The starting design is a 92-residue minibinder modelled against the hydrogenase maturation factor HypA from Planctomycetota. Its second strand pairs with the target's C-terminal strand, while three helices and a connecting loop gather around the target's N-terminus and first helix. Every structure and outcome here comes from a structure prediction model, and real binding may differ.

Target sequence: MHELSIALSILDMAEEEAERRGGRIVAVHLKLGPLSGVVARALASAYEMAREGTPLDQAELVIEEVPIVAYCATCDVEHLPDAFDLRCPGCGAPTPTIRGGRELEIVALEIVS

Starting binder sequence: QNYEVLEVRPIEPLKGGEYVLLIKVKANLQPEYEKFPGLSSRITLESLIIMLRRTESPRSKKTLKRILFNFLKENYGFSDKEAEEFVKEVAQ

In silico complex, binder last:
């Protein structure tokens, strides 16, 4: 159960940071890419279950779903491949180097202090 | 989970002199995703037992014990006492 384990890790980190600051968590911001292996709705559901009965029962999980980003070495630019079309739209070269889309990370906490 | 605070700034004043602070971090959770390879996304008795035994954080253990306790009552018809005893046994 990946999503529940991730939700527990989110809550553990957020609570620790709130304790360190003497504050209360109101939101946790997470970036999630399609290549992370995590489904946003499943993670949100697991988070709702895990936060019940904790000090973070009212803390929102804000999920920002981010796109796949591929890199064209020929043109030295990045592009957002649609439907996993890993070809540079400018030169047609293959773009197998992925620079974004694997994200599974906490990027911010909102704390009332 | 190890992380570094990258920035702290106020984003919203509240009454009574409090602020909503934005704490920018970067905490990669991919290691947590990889902790339970091969497990289904569904919550099952087996998955809860595995997670409870392999989780080291006291806060996370407390939450998992509560989730397992409720799961046993809701899905297996355990009494409070039966669920409590089962959770205690599994957590050893």
């Amino acid at each position: 159960m990946h999503e529940l384990s991730i939700a527990l890790s989110i809550l553990d980190m957020a609570e620790e940071e709130a304790e360190r600051r003497g504050g209360r968590i109101v939101a946790v911001h997470l970036k999630l890419g399609p290549l992370s292996g995590v489904v946003a709705r499943a993670l949100a559901s697991a988070y709702e279950m895990a936060r019940e009965g904790t000090p973070l029962d009212q803390a929102e999980l804000v999920i920002e779903e981010v796109p796949i980003v591929a890199y064209c070495a020929t043109c030295d630019v990045e592009h957002l491949p649609d439907a996993f079309d890993l070809r540079c739209p400018g030169c047609g070269a293959p773009t197998p180097t992925i620079r974004g889309g694997r994200e599974l990370e906490i990027v911010a906490l909102e704390i009332v202090s | 989970q190890n992380y570094e605070v990258l920035e702290v700034r106020p984003i919203e004043p509240l009454k009574g002199g409090e602020y909503v602070l934005l704490i920018k971090v970067k905490a990669n959770l991919q290691p947590e995703y990889e902790k339970f390879p091969g497990l289904s996304s569904r919550i099952t008795l087996e998955s809860l037992i595995i997670m409870l035994r392999r989780t080291e954080s006291p806060r996370s253990k407390k939450t998992l014990k509560r989730i397992l306790f409720n799961f046993l009552k809701e899905n297996y018809g355990f009494s409070d006492k039966e669920a409590e005893e089962f959770v205690k046994e599994v957590a050893q």

Along the paired strand, binder residues 19, 21, 23, 25 and 27 make backbone hydrogen bonds to the target. The binder's Leu29, Glu32 and Tyr33 meet the target's first helix, its loop around Ser40 cradles target Met1, and its Arg59 faces an acidic patch. All swaps are in the binder, and each mutant is built on and compared with the current lead, initially the starting design.

What does Ser41Glu do in the loop after the first helix? Predicted binding is about the same, so the starting design stays. Serine donates a hydrogen bond to target Glu3, which a charged glutamate cannot do, and Glu41 instead makes a backbone hydrogen bond with target Met1. One contact may offset the other.

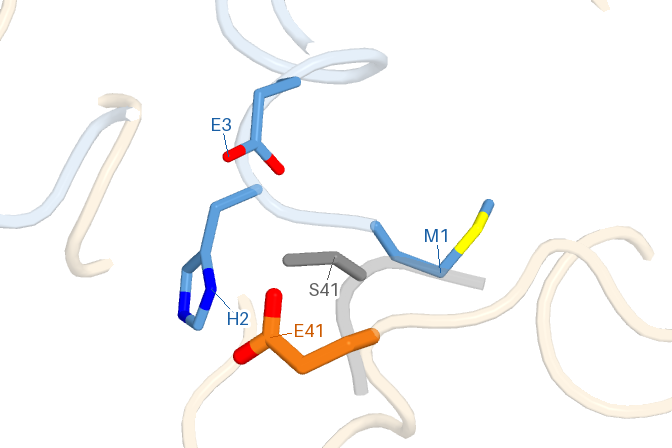
Ser41Glu, with the old side chain in gray, the new one in orange, and target Met1, His2 and Glu3 in blue. These views use one predicted model apiece and draw its polar contacts as dashes; only those that persist from model to model count as bonds in the text.

How does Ile23Ala + Leu48Trp fare? It is a poorer predicted binder. On the second strand, Ile23 rests against target Arg21, Leu109 and Ile111, whereas alanine keeps only the backbone bond to Leu109. In the second helix, Trp48 reaches target Met1 and Leu4, where leucine only grazed Leu4. Lost packing along the strand may outweigh that added contact, although the swaps are not tested separately.

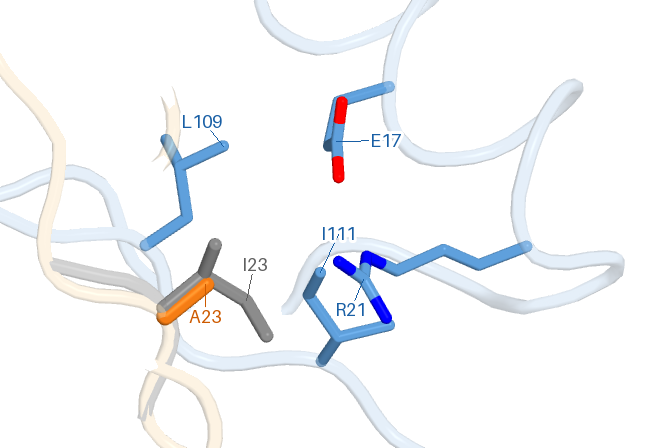
Ile23Ala beside target Glu17, Arg21, Leu109 and Ile111.

What follows from Ile23Val + Ser40Gly? The pair is expected to enhance affinity and becomes the current lead. Val23 gives up side-chain contact with target Leu109 but still covers target Arg21 and Ile111, and Gly40 keeps serine's backbone bond with target Met1. Elsewhere, binder Val8 reaches target Arg21 and binder Arg66 forms a salt bridge with target Glu52. Glycine may let the loop settle more comfortably, but the credit belongs to the pair.

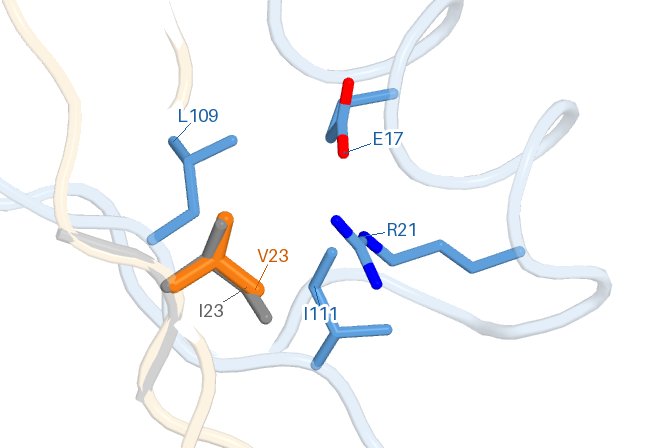
Ile23Val with target Glu17, Arg21, Leu109 and Ile111.

How does the loop respond to Ser41Val? Predicted binding is weaker, and the swap is dropped. Like glutamate, valine trades the hydrogen bond to target Glu3 for a backbone bond with target Met1. Because glutamate is tolerated, that trade alone seems an insufficient explanation. A nonpolar side chain that branches close to the backbone may suit this loop poorly.

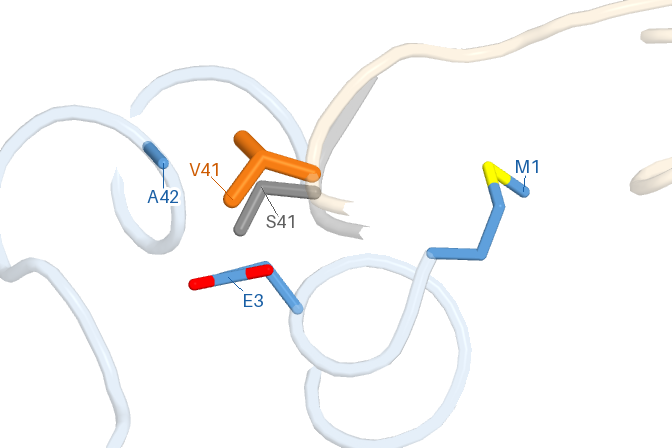
Ser41Val near target Met1, Glu3 and Ala42.

Does Val20Glu + Arg42Gly help or hurt? It is a predicted loss. On the second strand, Val20 lies against target Glu110, and glutamate, though it touches target Val112, puts a second negative charge beside that acid. Repulsion is a plausible cause. Loop position 42 hardly meets target Met1 in either form, but glycine could also contribute, since the loop loses hydrogen bonds to target His2 and Glu3.

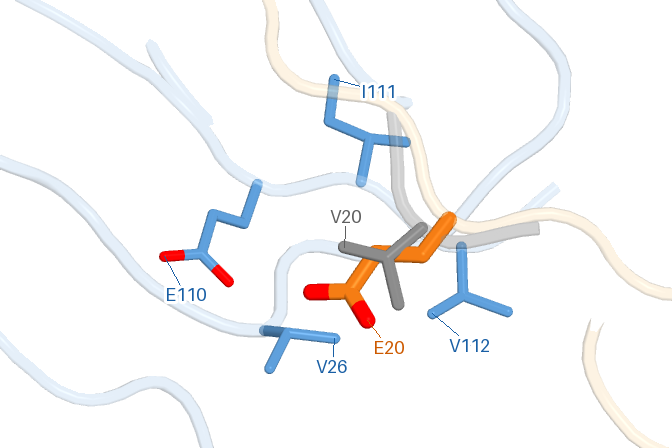
Val20Glu alongside target Val26, Glu110, Ile111 and Val112.

What happens with Lys24Arg + Leu29Lys? By the model, this mutant is far less likely to bind. Leu29, in the first helix, nestles among target Ile10, Leu104 and Ile106 and makes a backbone bond with Leu104. Lysine loses all of this and merely brushes target Met13, and the backbone bond from binder Ala27 to target Ile106 also goes. Strand position 24 stays peripheral, so a charge at a hydrophobic site is the likelier cause.

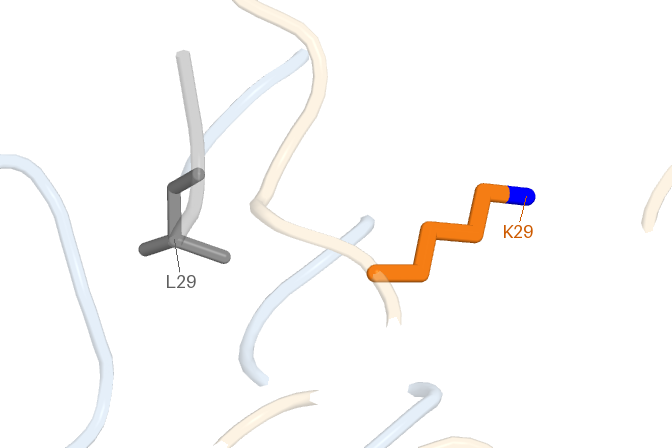
Leu29Lys, with the old binder laid onto the new pose and no target residue near enough to draw.

Where does Lys24Leu + Met51Tyr rank? It falls below the current lead in predicted binding. Met51, in the second helix, fits against target Met1, Leu4 and Ser5. Tyrosine adds a hydrogen bond to the backbone of target Met1 but loses Leu4, suggesting that a rigid ring fills this space less well than a flexible chain. Leu24, like lysine, only skims target Val107 and Ala108, though an effect from it cannot be excluded.

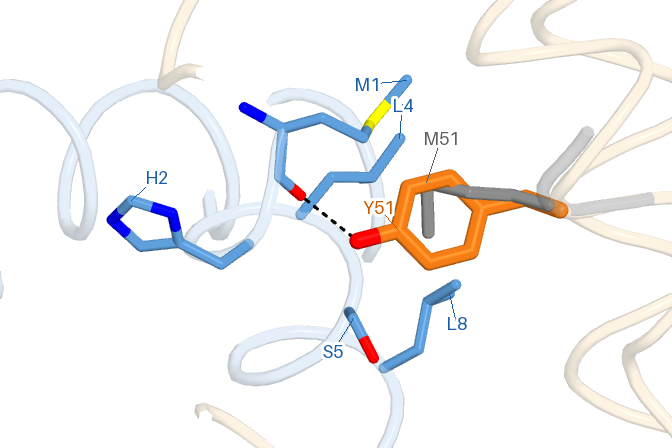
Met51Tyr among target Met1, His2, Leu4, Ser5 and Leu8.

What comes of Val20His + Arg42Lys? Expected affinity is essentially unchanged, and the current lead stands. His20 preserves valine's contact with target Glu110 and adds a hydrogen bond to it, while Lys42 remains as marginal to target Met1 as arginine. Position 20 thus appears to accept a polar residue that is not acidic, but an extra hydrogen bond need not bring a benefit, perhaps because water competes for it.

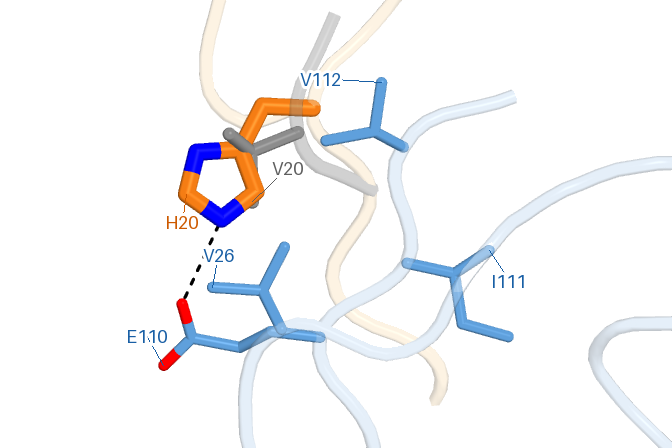
Val20His next to target Val26, Glu110, Ile111 and Val112.

How does the model judge Ser41Ala + Leu48Arg? Predicted binding is much weaker. Alanine cannot make serine's hydrogen bond to target Glu3, and Arg48 loses leucine's light touch on target Leu4, leaving neither with a stable contact. The binder shifts, and its Glu32 lets go of target Ser5 and Ile6. A charge near the target's nonpolar Met1 and Leu4 side chains, a loosened loop, or both could be responsible.

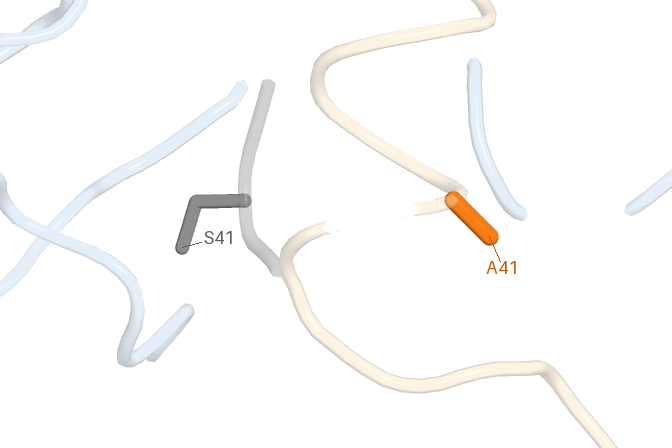
Ser41Ala, with the old binder superimposed on the new pose and no target residue within drawing range.

What is the effect of Val23Trp + Ile43Leu? It is expected to reduce affinity. Tryptophan keeps valine's contacts with target Arg21 and Ile111 and adds Leu109, while Leu43 in the loop touches target Met1 and Met49 just as isoleucine does. The losses lie elsewhere, between binder Val8, Leu21 and Gly40 and target Arg21, Ser113 and Met1, respectively. The large ring may displace its neighbours, or leucine may reshape the loop.

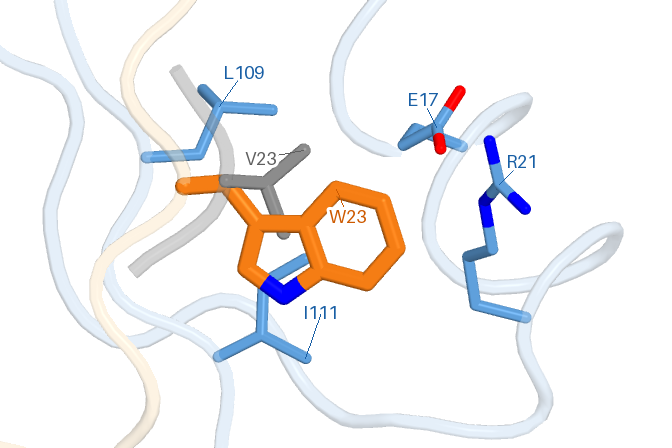
Val23Trp beside target Glu17, Arg21, Leu109 and Ile111.

How does Tyr33His + Arg59Tyr compare with the current lead? It is the poorer predicted binder. Tyr33, in the first helix, lies against target His2, Ile6, Gly37 and Val38, and Arg59, in the third, forms salt bridges with target Asp12, Glu15 and Glu19. Neither replacement holds a lasting contact. Histidine is probably too small or polar for the first site, and neutral tyrosine cannot complement the acids at the second. Their shares of the loss are unknown.

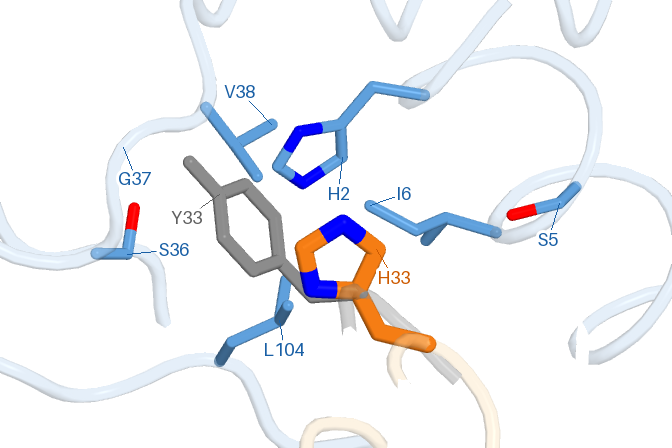
Tyr33His with target His2, Ser5, Ile6, Gly37 and Val38 among the surrounding residues.

Which way does Leu21Gln + Arg42Met move the design? The model makes it less likely to bind. Gln21 maintains the strand's backbone bond with target Ile111 but lacks leucine's packing against target Ser113, and binder Val8 leaves target Arg21. Met42, like arginine, scarcely reaches target Met1. Thinner nonpolar cover along the strand may explain the result, despite a few new contacts elsewhere.

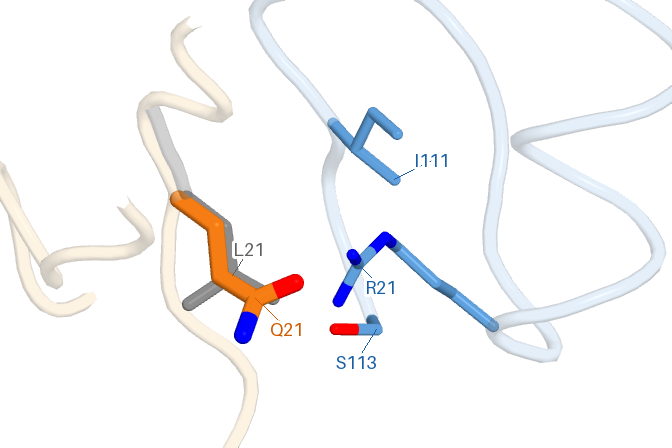
Leu21Gln near target Arg21, Ile111 and Ser113.

What does Val23Gly do on its own? It brings a large predicted loss. The backbone bond with target Leu109 survives, but no side chain remains to cover target Arg21 and Ile111, and binder Val8 and Leu21 lose packing too. Glycine also tends to destabilize strands. Together with the alanine and tryptophan mutants, this suggests that position 23 suits a medium-sized, branched hydrophobic residue.

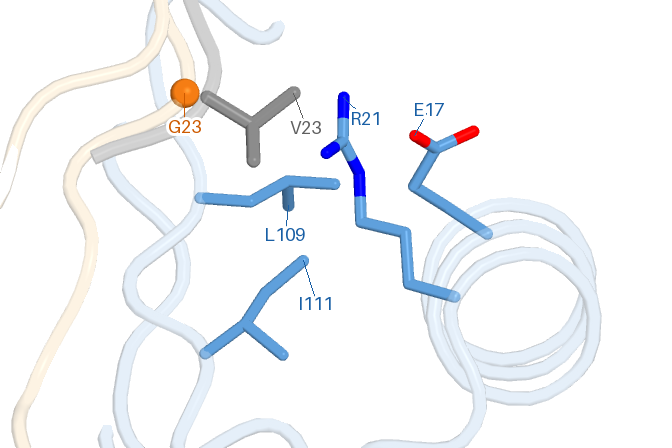
Val23Gly with target Glu17, Arg21, Leu109 and Ile111.

Does Phe36Tyr + Ser47Gly help or hurt? Predicted binding is stronger, and both swaps join the current lead. In the loop, Tyr36 leans on target Ser5 as phenylalanine does, while Gly47, in the second helix, largely gives up serine's contact with target Met1. Binder Leu48 now meets that methionine, binder Gly40 adds a backbone bond with target His2, and binder Leu29 reaches target Ile6. Removing a side chain may allow closer seating, though neither swap is isolated.

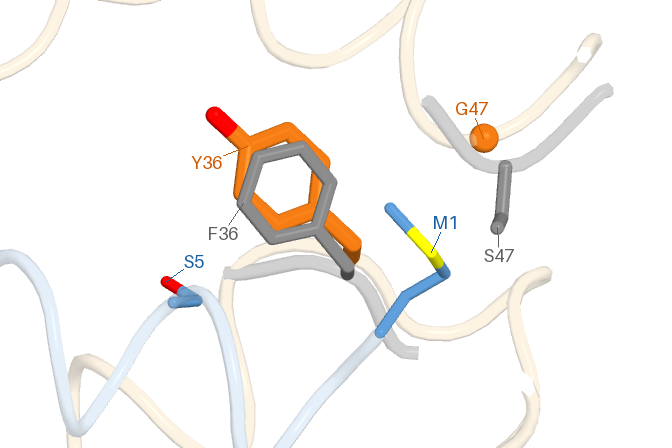
Phe36Tyr + Ser47Gly around target Met1 and Ser5.

What happens when the second strand carries Ala27Phe? The mutant is a better predicted binder and takes over as the current lead. Phenylalanine retains alanine's packing and backbone bond with target Ile106 and extends to target Met13. The ring appears to fill hydrophobic space between the target's strand and helix that a methyl group leaves open. Binder Gln1 also gains a hydrogen bond to target Asp12, and binder Val8 returns to target Arg21.

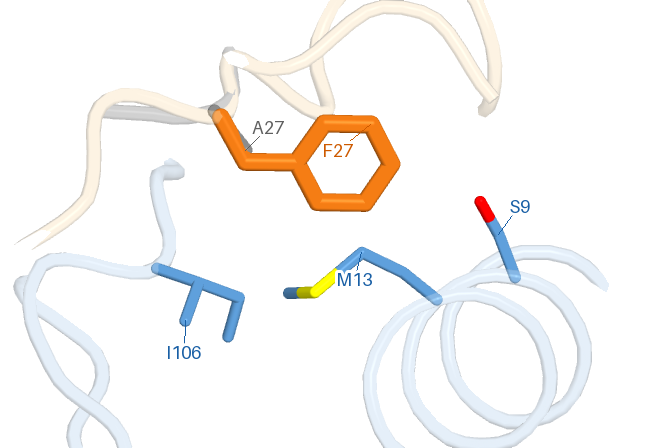
Ala27Phe alongside target Ser9, Met13 and Ile106.

How does Leu29Ile fare? It is expected to reduce affinity sharply and is not kept. Isoleucine touches the same target residues as leucine, Ile6, Ile10, Leu104 and Ile106, and keeps the backbone bond, so its own contacts do not explain the drop. Further along the helix, binder Glu32 loses target Ser9, and binder Tyr33 loses target Ile6 and Val38. Branching nearer the backbone may nudge this helix out of place.

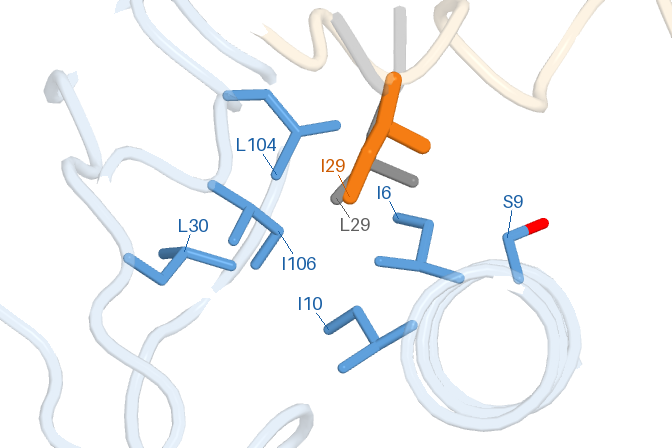
Leu29Ile among target Ile6, Ser9, Ile10, Leu30, Leu104 and Ile106.

What follows from the charge reversal Arg42Glu? Predicted binding stays about level, and the current lead keeps arginine. Both residues make the same backbone hydrogen bond with target Met1. Since the contact runs through the main chain, side-chain charge seems to matter little here.

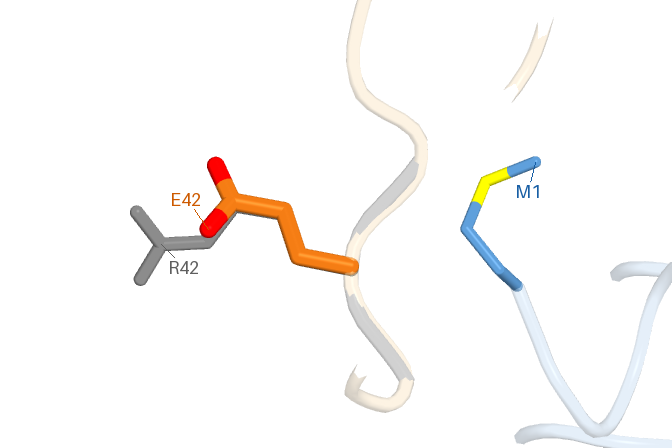
Arg42Glu beside target Met1.

Where does Lys24Arg + Gly47Asn rank? It is a predicted loss, and neither swap is adopted. Arg24, like lysine, only grazes target Val107 and Ala108, while Asn47 presses on target Met1 where glycine hardly reaches it. No lost contact accounts for the result. One possibility is that a side chain at position 47 crowds the target's N-terminus, which would fit the earlier gain when serine was removed, but both comparisons involve a second swap.

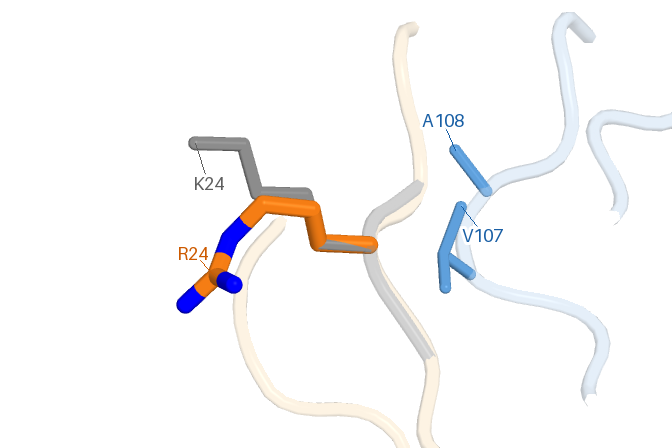
Lys24Arg next to target Val107 and Ala108.

The best design overall is the starting binder with Ile23Val + Ala27Phe + Phe36Tyr + Ser40Gly + Ser47Gly. It is a far better predicted binder than the start, and its interface is modelled with confidence.

Final binder sequence: QNYEVLEVRPIEPLKGGEYVLLVKVKFNLQPEYEKYPGLGSRITLEGLIIMLRRTESPRSKKTLKRILFNFLKENYGFSDKEAEEFVKEVAQ

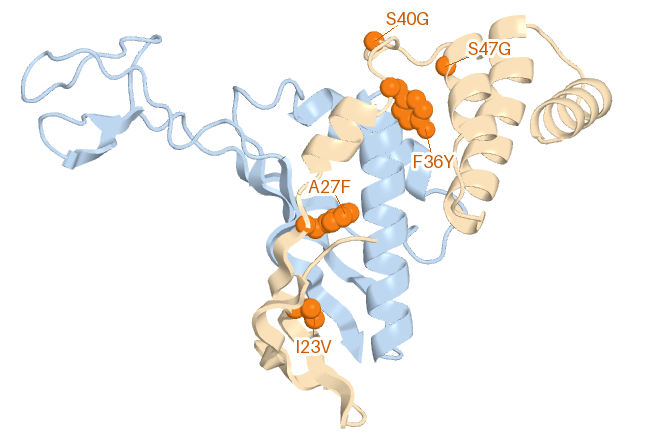
The whole final complex, with the target in pale blue, the binder in pale orange and the side chains that differ from the start as orange spheres.

Against this target, the predictions favor a binder strand that pairs with the C-terminal strand and covers the adjoining surface with well-sized nonpolar side chains: leucine at binder position 21, valine at 23 and phenylalanine at 27. In the binder's first helix they favor leucine specifically at 29, where even its isomer does badly. They also support keeping binder Tyr33 against target Ile6 and Val38, flexible Met51 against target Leu4, and positive Arg59 facing target Asp12, Glu15 and Glu19, although the evidence for these, as for Leu21, comes from paired swaps.

Around target Met1, the predictions favor a close wrap of backbone hydrogen bonds, with serine at binder position 41 and glycines at 40 and 47, which arrive together with Val23 and Tyr36, respectively. Binder position 42 tolerates either charge. They disfavor stripping or greatly enlarging the side chain at 23 and placing valine at 41, and, with less certainty about the individual swaps, an acid at 20 beside target Glu110 or a positive charge at 29 or 48.